# Mutating an antibody Fv against Drosophila janus-B

The target was sex-regulated protein janus-B (janB) from Drosophila pseudoobscura pseudoobscura.

Target sequence: MKILNCFSLIGQCAKPILRTYTSPAADLLKLPRVDIKEGKLRYLLLSVYIHGETKHARTVVRGWNTDSHDDIYYKNVRAMEKLGLCTKCLGGGKMDNDESARKIKIHGSCKTFGAANHHKTKEILLSSSKYKNFNITVKK

Starting Fv: VH: EVQLVESGGGLVKPGGSLRLSCAASGFTFSDYSMSWVRQTPEKRLEWVAYISYGGSYTYFPDSVQGRFTISRDNAKNSLYLQMNSLRAEDTAVYYCTRDEWGDWEGFDYWGQGTTVTVSS VL: DIVMTQTPLSLSVTPGQPASISCKSSQSLLDSDGKTYLNWYLQKPGQSPQLLIYEVSNRFSGVPDRFSGSGSGTDFTLKISRVEAEDVGVYYCMQGTHFPWTFGGGTKVEIK

A model of the two together, with the target as the first chain:
């Protein structure tokens, strides 16, 4: 029987790491849909799922103030791999997150993964308790 | 018709403090991030402070980190630079600059500048 | 910090002749978003800097088409196809890809 882990460079799910204390399904449900910093951010829209179970994939937003979109991707792939989960990048962009103004501006793209559907990102942000009352705008 | 007008420059002794102001008009001020850029007597340009459009976050180069603070009052269309523990190397013309929406595109409009001289 | 090196330091040009200014960065200015945040500014005598070119090759509003920018990675060029008297001043490149944002040392353009 072949155990697959997610491997970011080829976009295939590789052998999962077997976990002894929690199930991948429970860990998938507990993932924050939104994990973004304050500031000038690069962001990715990621689909996370249990290997072979794409019907229940969760779309998540990850936004960090790093030097490269690739840094965000590889950190998230490693974290999901430890939970037995596979990751597919749905694209990226940039955010200006000014939490004092309750305003987020979403724009841009990612060279490696293309532009995310920024309107989908806006929907996910507005569905969260922290950002539901923010003024969120999208620019090409 | 974008206008940025700096004020508050002057002569100050080393270790002193000075507050610069910038009055903005001709655009919706609260939609734009703002920066301060200085020009030394040797004519070198140096970015020295950034503030987001709502004021929630700020950035500084190491040369002024901990000594300068930047703030804004969107109701008054005004930008401020508080300069503390001033040194001779802070002597420069200070420009108020506007960033385009999506601010990775740089400084599109500049004021006329205000001169700060730090000397004994 | 990213070092931006401009050459030449000064340039004397006969009116109507072309001019070319080089800007080289110590690292690639290509962002992971696929854009290159390299700008050119002109400071005319007695004036503040003004934006000419953004993102390598885009002319800012009101900038004459005799100004053009090109380049990629670490090597960039500003060209003036026919220098006019109003083009005198100091030209600066600036990078916005990496914090802290940094400027070149400037190139003075004069009419001879």
């Amino acid at each position: 029987m072949k155990i697959l882990n997610c491997f970011s460079l080829i976009g295939q799910c590789a052998k999962p790491i077997l976990r002894t204390y929690t199930s991948p399904a429970a860990d998938l449900l507990k993932l924050p849909r939104v994990d973004i910093k304050e500031g000038k951010l690069r962001y990715l829209l990621l689909s996370v799922y249990i290997h072979g179970e794409t019907k229940h994939a969760r779309t998540v937003v990850r936004g960090w103030n790093t030097d490269s979109h690739d840094d965000i991707y590889y950190k998230n792939v490693r974290a999901m791999e430890k939970l037995g989960l596979c990751t597919k990048c749905l694209g990226g962009g940039k955010m200006d997150n000014d939490e004092s103004a309750r305003k987020i501006k979403i724009h841009g793209s990612c060279k490696t993964f293309g532009a995310a559907n920024h309107h989908k990102t806006k929907e996910i942000l507005l569905s969260s308790s922290k950002y539901k009352n923010f003024n969120i705008t999208v620019k090409k | 018709e974008v206008q940025l007008v700096e004020s508050g420059g002057g002569l100050v002794k080393p270790g002193g403090s000075l507050r610069l102001s910038c009055a903005a008009s001709g655009f919706t001020f609260s939609d734009y991030s703002m920066s301060w850029v200085r020009q030394t007597p040797e004519k070198r340009l140096e970015w020295v402070a950034y503030i987001s459009y709502g004021g929630s976050y700020t950035y500084f180069p190491d040369s002024v980190q901990g000594r300068f603070t930047i703030s804004r009052d969107n109701a008054k269309n005004s930008l401020y630079l508080q300069m503390n523990s001033l040194r001779a190397e802070d002597t420069a013309v200070y420009y108020c600059t506007r960033d385009e929406w999506g601010d990775w595109e740089g400084f599109d409009y500049w004021g006329q500048g205000t001169t700060v001289t730090v000397s004994s | 910090d990213i070092v931006m090196t401009q050459t030449p330091l000064s340039l004397s040009v006969t009116p109507g002749q072309p001019a070319s200014i080089s800007c080289k960065s110590s690292q690639s200015l290509l962002d992971s978003d696929g854009k290159t945040y390299l700008n050119w500014y002109l400071q005319k005598p007695g004036q503040s800097p003004q934006l000419l070119i953004y993102e390598v090759s885009n002319r800012f509003s009101g900038v004459p088409d005799r100004f053009s920018g090109s380049g990629s990675g670490t090597d960039f060029t500003l060209k003036i196809s026919r220098v006019e008297a109003e083009d005198v001043g100091v030209y600066y490149c600036m990078q916005g890809t990496h914090f802290p944002w940094t400027f070149g040392g400037g190139t003075k353009v004069e009419i001879k």

All structures and binding effects described here were predicted computationally, and none was measured in an experiment.

## The heavy-chain loops

Round 1 tried H:Y53D/H:W104E, which was predicted to diminish binding severely. (H: and L: mark the Fv's heavy and light chains, each numbered sequentially; target residues have no prefix.) In the starting design, H:Tyr53 in CDR-H2 lay against Asp96, Asp98, Lys103 and Lys105 and hydrogen-bonded to the backbone of Asp96 and Lys103. H:Trp104 in CDR-H3 rested on Lys40 and Lys94.

With both rings replaced by acids, the Fv could not be placed reliably. Acids may seem natural partners for so many lysines, but aromatic rings can cover their hydrocarbon stems, and H:Asp53 would also have faced two target aspartates. The damage could not be assigned to either mutation alone.

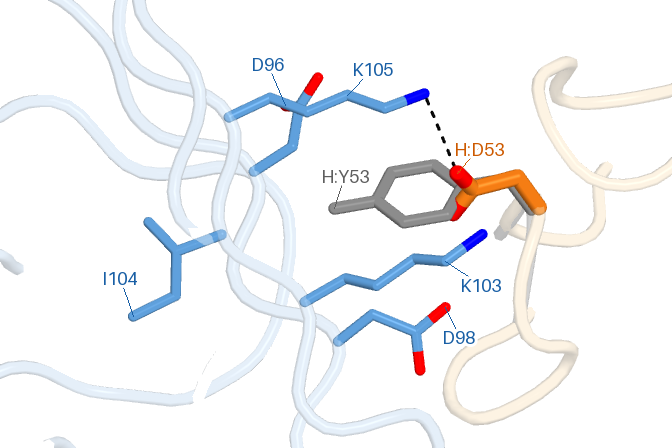
H:Y53D beside Asp96, Asp98, Lys103 and Lys105, with the old side chain in gray, the new one in orange and target residues in blue. Dashes in these pictures mark polar contacts in a single prediction; the text counts only contacts that most of the models share.

Round 2 made H:E105Y in CDR-H3, and the predicted effect was negative, so the starting design remained the parent. Neither side chain made steady contact with janB, leaving the loss without a direct explanation. Removing a negative charge near a lysine-rich surface may have contributed.

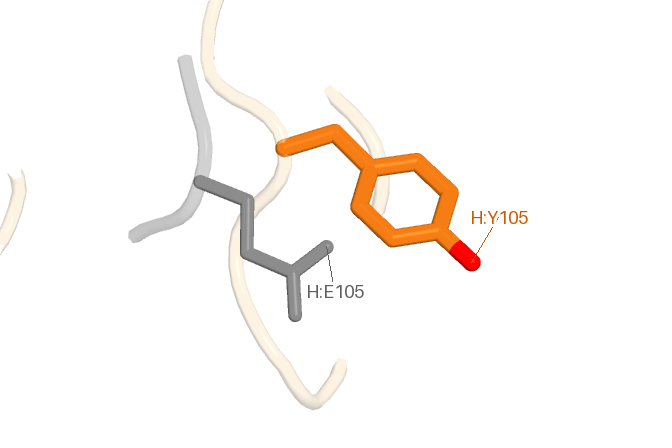
H:E105Y, with no target residue near enough to be drawn.

In round 3, the CDR-H3 combination H:T97A/H:D99Y/H:W104Y was predicted to boost binding, and it became the parent. H:Asp99 had lacked a steady partner, whereas the longer H:Tyr99 hydrogen-bonded to Lys40. H:Tyr104 gave up the tryptophan's packing, and position H:97 stayed out of contact.

Elsewhere, H:Ser56 gained a hydrogen bond to Ser100, while H:Tyr57 left Asp98 and H:Glu100 lost its salt bridge to Lys139. Reaching Lys40 was a plausible source of the gain, although H:D99Y was never tested alone.

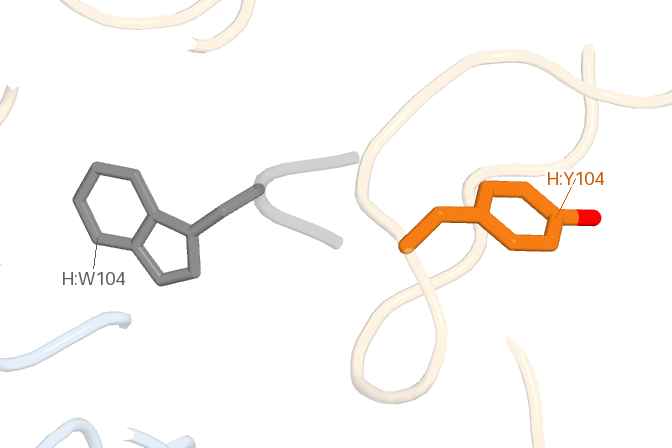
H:W104Y, with the old binder overlaid on the new pose and no target residue close enough to show.

Round 4 combined H:Y104W/H:G106A/L:G96A and was predicted to leave binding about the same, so the parent stayed. None of these positions engaged the target before or after; even the restored tryptophan did not recover its lysine contacts. The H:Glu100 bridge to Lys139 returned and L:Phe99 settled against Lys40, but L:Leu30 lost its packing with Lys111 and L:Tyr37 its hydrogen bond to Lys94.

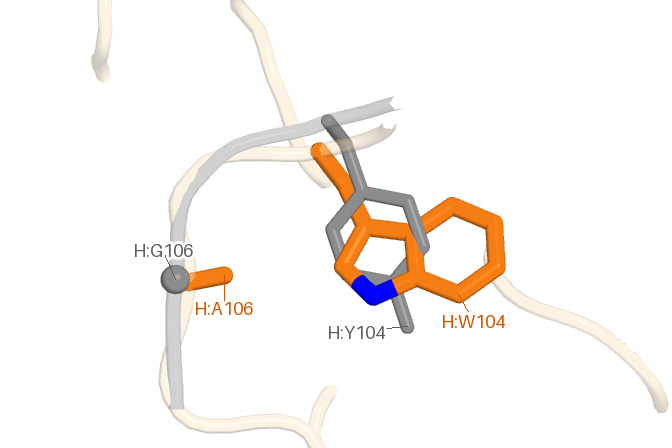
H:Y104W/H:G106A, with no target residue within drawing distance.

Round 5 tested H:Y53V alone. The predicted effect was strongly negative, and the mutation was dropped. The tyrosine had spanned Asp96, Asp98, Ala101, Lys103 and Lys105, while valine only grazed three of them and made neither hydrogen bond to the target backbone. Neighboring contacts shifted too, with H:Asp31 losing its salt bridge to Lys103 and H:Gly55 its backbone bond to Asp98. Together with round 1, this suggested that the site needed tyrosine's reach and hydrogen bonding, which a small hydrophobic group could not supply.

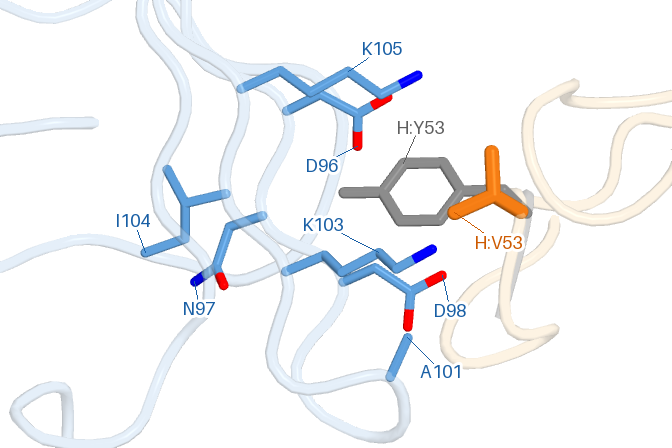
H:Y53V among target residues including Asp96, Asp98, Ala101, Lys103 and Lys105.

## Loop positions away from the contact surface

For round 6, H:S35N/H:Y104L/H:G106A, the predicted effect was neutral and the parent was retained. Neither H:35 in CDR-H1 nor the two CDR-H3 positions held a target contact in either form. Indirect changes may have cancelled out: H:Trp101 and L:Phe99 gained packing against Lys40, while H:Asp31 lost its bonds to Lys103 and Lys105, and H:Tyr53 its bond to the Asp96 backbone.

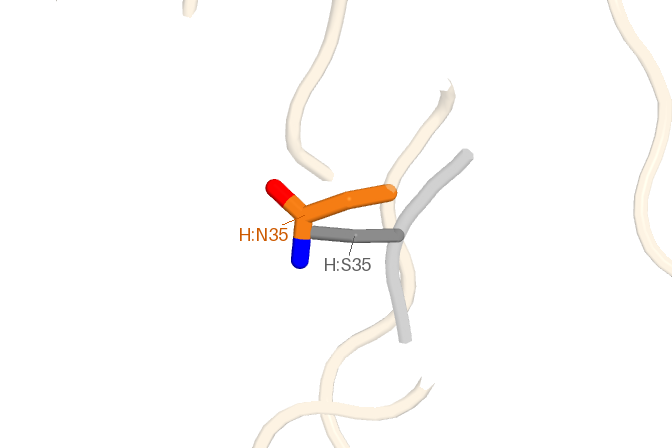
H:S35N, with no target residue close enough to appear.

Round 7 introduced H:D103E/L:G96S, in CDR-H3 and CDR-L3. The pair was predicted to boost binding and was carried forward. Neither position touched janB steadily, before or after. The H:Glu100 bridge to Lys139 and the L:Phe99 packing with Lys40 returned, at the expense of the L:Leu30 and L:Tyr37 contacts. The same exchange had accompanied a neutral result in round 4, so contacts alone did not explain this gain.

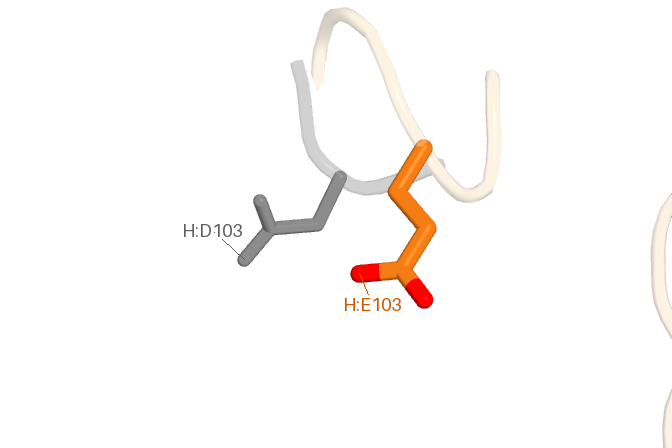
H:D103E, shown without target residues because none lay close enough.

## The light chain at Lys40 and Arg42

Round 8, H:G106A/L:K35R/L:F99Y, brought no appreciable change in predicted binding and was not kept. H:Ala106 made no steady contact, and L:Arg35 in CDR-L1 only brushed His107. In CDR-L3, L:Tyr99 touched Lys40 more lightly than phenylalanine had. Lys40 also traded partners, losing its hydrogen bond with H:Tyr99 while gaining packing from H:Trp101 and a bond from H:Tyr57 to its backbone.

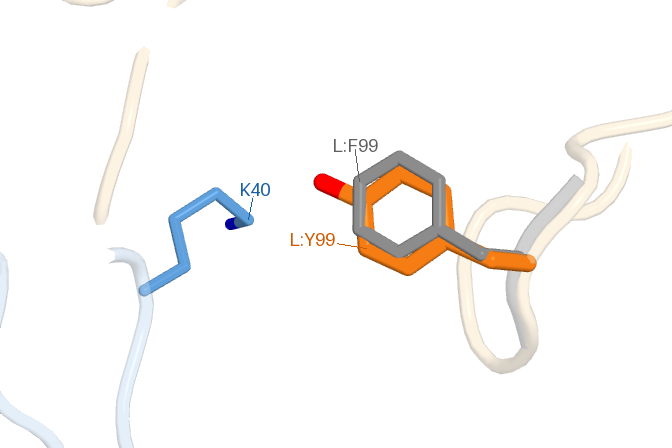
L:F99Y next to target Lys40.

In round 9, H:Y104L/H:G106Y/L:F99Y was predicted to diminish binding greatly, and the parent stood. L:Tyr99 again only skimmed Lys40, and neither heavy-chain position contacted the target. However, H:Ser56 lost its backbone bond to Asp98, H:Glu100 its bridge to Lys139 and H:Trp101 its packing with Lys94.

The other two mutations had already appeared in neutral combinations, making H:G106Y the likeliest cause. A position that tolerated alanine may have had no room for a ring without disturbing CDR-H3.

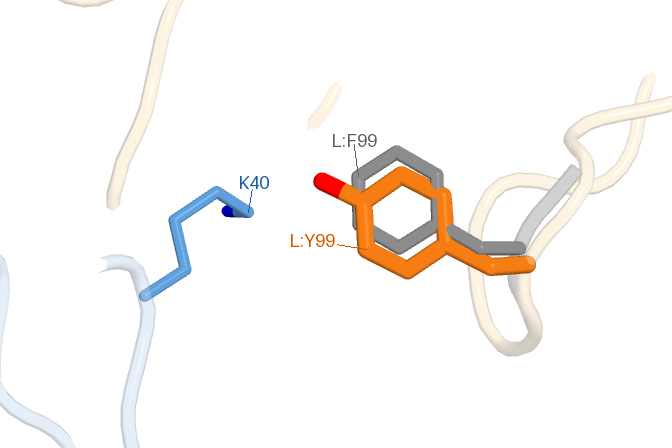
L:F99Y and target Lys40 as modelled in round 9.

Round 10 paired L:T97E/L:F99Y, with an essentially neutral predicted effect that left the parent in place. L:Thr97 had scarcely reached Arg42, whereas L:Glu97 formed a salt bridge with it, and L:Tyr99 now hydrogen-bonded to Lys40. H:Trp101 also picked up Lys40, and L:Tyr37 regained Lys94. Against that, H:Tyr50 and H:Tyr59 lost their Lys40 contacts and the H:Glu100 bridge to Lys139 broke, which may have offset the new bonds.

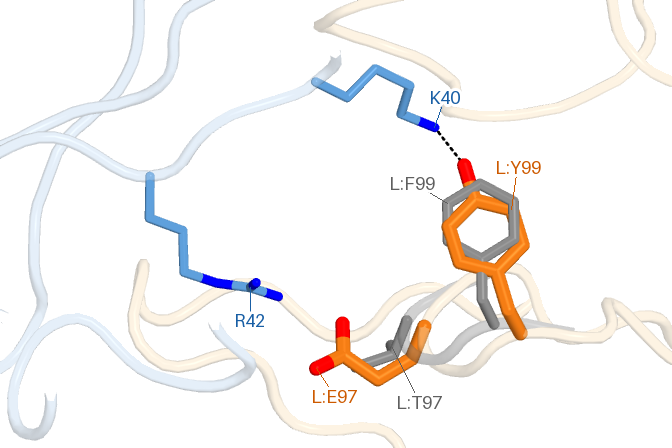
L:T97E/L:F99Y with target Lys40 and Arg42.

Round 11 tried H:Y104L/L:K35R/L:T97E/L:F99Y. The predicted effect was positive, and all four mutations entered the parent. As in round 10, L:Glu97 paired with Arg42, L:Tyr99 bonded to Lys40, and H:Tyr50 and H:Tyr59 let go of that lysine. This time the bridge to Lys139 survived.

The two variants differed only by H:Leu104 and L:Arg35. Neither made steady target contact, so one or both presumably helped indirectly, perhaps through loop shape. Finding H:Leu104 and L:Tyr99 together in an improved design also strengthened the case against H:G106Y in round 9.

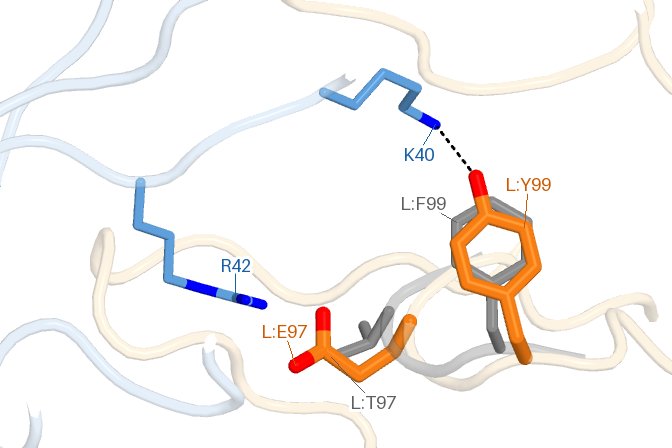
L:T97E/L:F99Y beside Lys40 and Arg42 as modelled in round 11.

## The target's strands and their flanks

Round 12 made the single CDR-H3 mutation H:W101L, which was predicted to diminish binding and was discarded. The tryptophan had covered Lys40, Lys94, Met95, Asp96, Lys105, Ile106, His107 and Lys139, a patch spread over several strands. Leucine packed only against Asp96, with a backbone hydrogen bond to Lys139. H:Tyr50 and H:Tyr59 recovered Lys40, but H:Ser56 lost Ser100. The broad, flat indole apparently fitted this surface better than a smaller branched side chain.

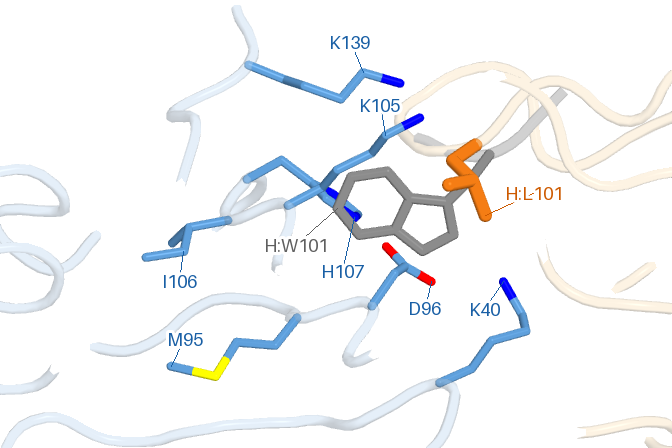
H:W101L with Lys40, Met95, Asp96, Lys105, Ile106, His107 and Lys139 of the target.

For H:S56H/H:E105N in round 13, the predicted effect was heavily negative, and the parent was unchanged. H:Ser56 in CDR-H2 had hydrogen-bonded to Glu38 and Ser100 and, through its backbone, to Asp98. H:Glu105, unpaired in the starting design, had by now acquired a salt bridge to Lys40.

The mutant gave no trustworthy binding geometry, so its contacts could not be interpreted. Histidine may have crowded the serine's tight polar site, and asparagine lacked the charge to pair with Lys40, but the two effects were not separated.

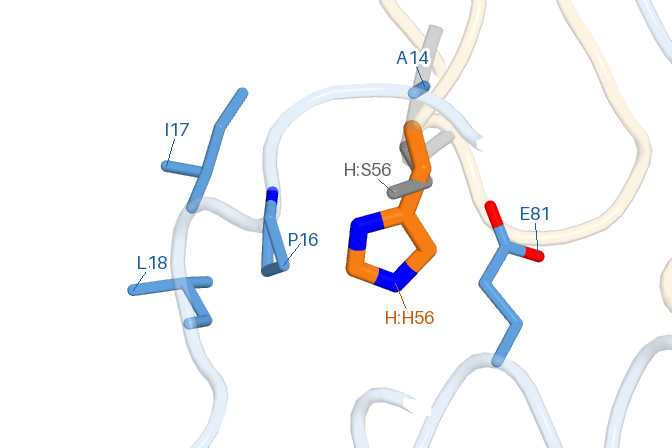
H:S56H, with the old binder overlaid on the new pose and target Ala14, Pro16, Ile17, Leu18 and Glu81 drawn.

Round 14 tested H:G106A/L:H98R, which was predicted to diminish binding slightly and was not adopted. Position H:106 again stayed out of contact. L:His98 had had no steady partner, while L:Arg98 lay against Asp67 and formed a salt bridge with it. It also came close to Arg42, and repulsion between the two arginines may have outweighed that bridge.

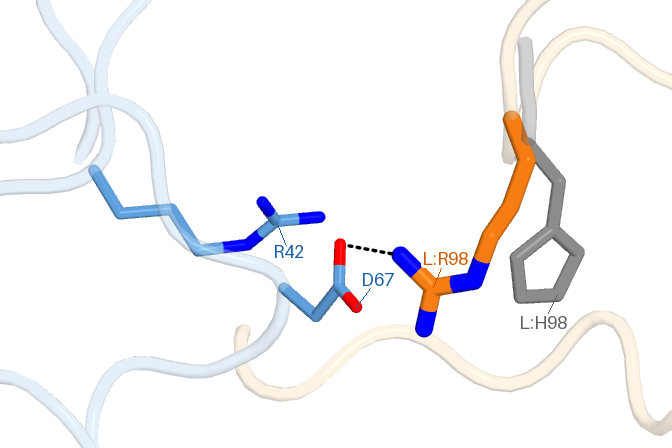
L:H98R with target Arg42 and Asp67.

## The interface as a whole

The best design came from round 11 and was predicted to bind far better than the start, with a confidently modelled interface. It carried H:T97A/H:D99Y/H:D103E/H:W104L and L:K35R/L:G96S/L:T97E/L:F99Y.

Final Fv: VH: EVQLVESGGGLVKPGGSLRLSCAASGFTFSDYSMSWVRQTPEKRLEWVAYISYGGSYTYFPDSVQGRFTISRDNAKNSLYLQMNSLRAEDTAVYYCARYEWGELEGFDYWGQGTTVTVSS VL: DIVMTQTPLSLSVTPGQPASISCKSSQSLLDSDGRTYLNWYLQKPGQSPQLLIYEVSNRFSGVPDRFSGSGSGTDFTLKISRVEAEDVGVYYCMQSEHYPWTFGGGTKVEIK

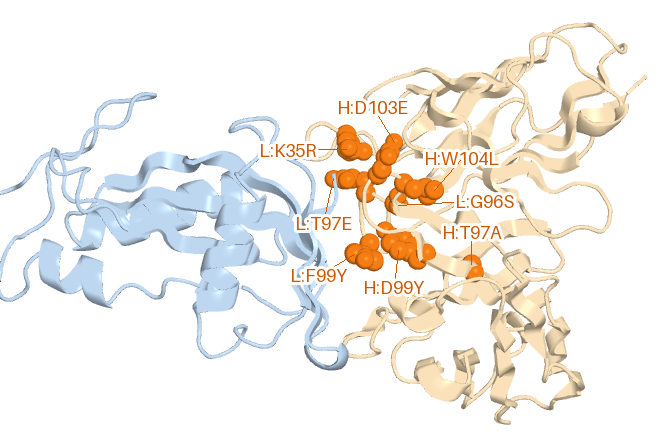
The final complex, with janB in pale blue, the Fv in pale orange and side chains that differ from the start as orange spheres.

The predictions favored large aromatic side chains across janB's strands. H:Tyr53 and H:Trp101 had the clearest support, since shrinking either one alone lowered predicted binding. Around H:Tyr53, the small residues H:Ser52, H:Gly54, H:Gly55 and H:Ser56 supplied a hydrogen-bond network centered on Asp98.

The favored design also matched the target's basic residues with acids: H:Asp31 with Lys103, H:Glu100 with Lys139, H:Glu105 with Lys40, L:Asp31 and L:Asp33 with Lys94, and L:Asp31 and L:Glu97 with Arg42. H:Tyr99 and L:Tyr99 added hydrogen bonds to Lys40. Every gain came from a combination that included noncontacting positions, and a new salt bridge did not guarantee improvement.

The predictions argued against trading the key aromatics for smaller or acidic residues, and against removing the acid at H:105. More tentatively, they favored keeping H:56 and H:106 small and keeping positive charge away from Arg42.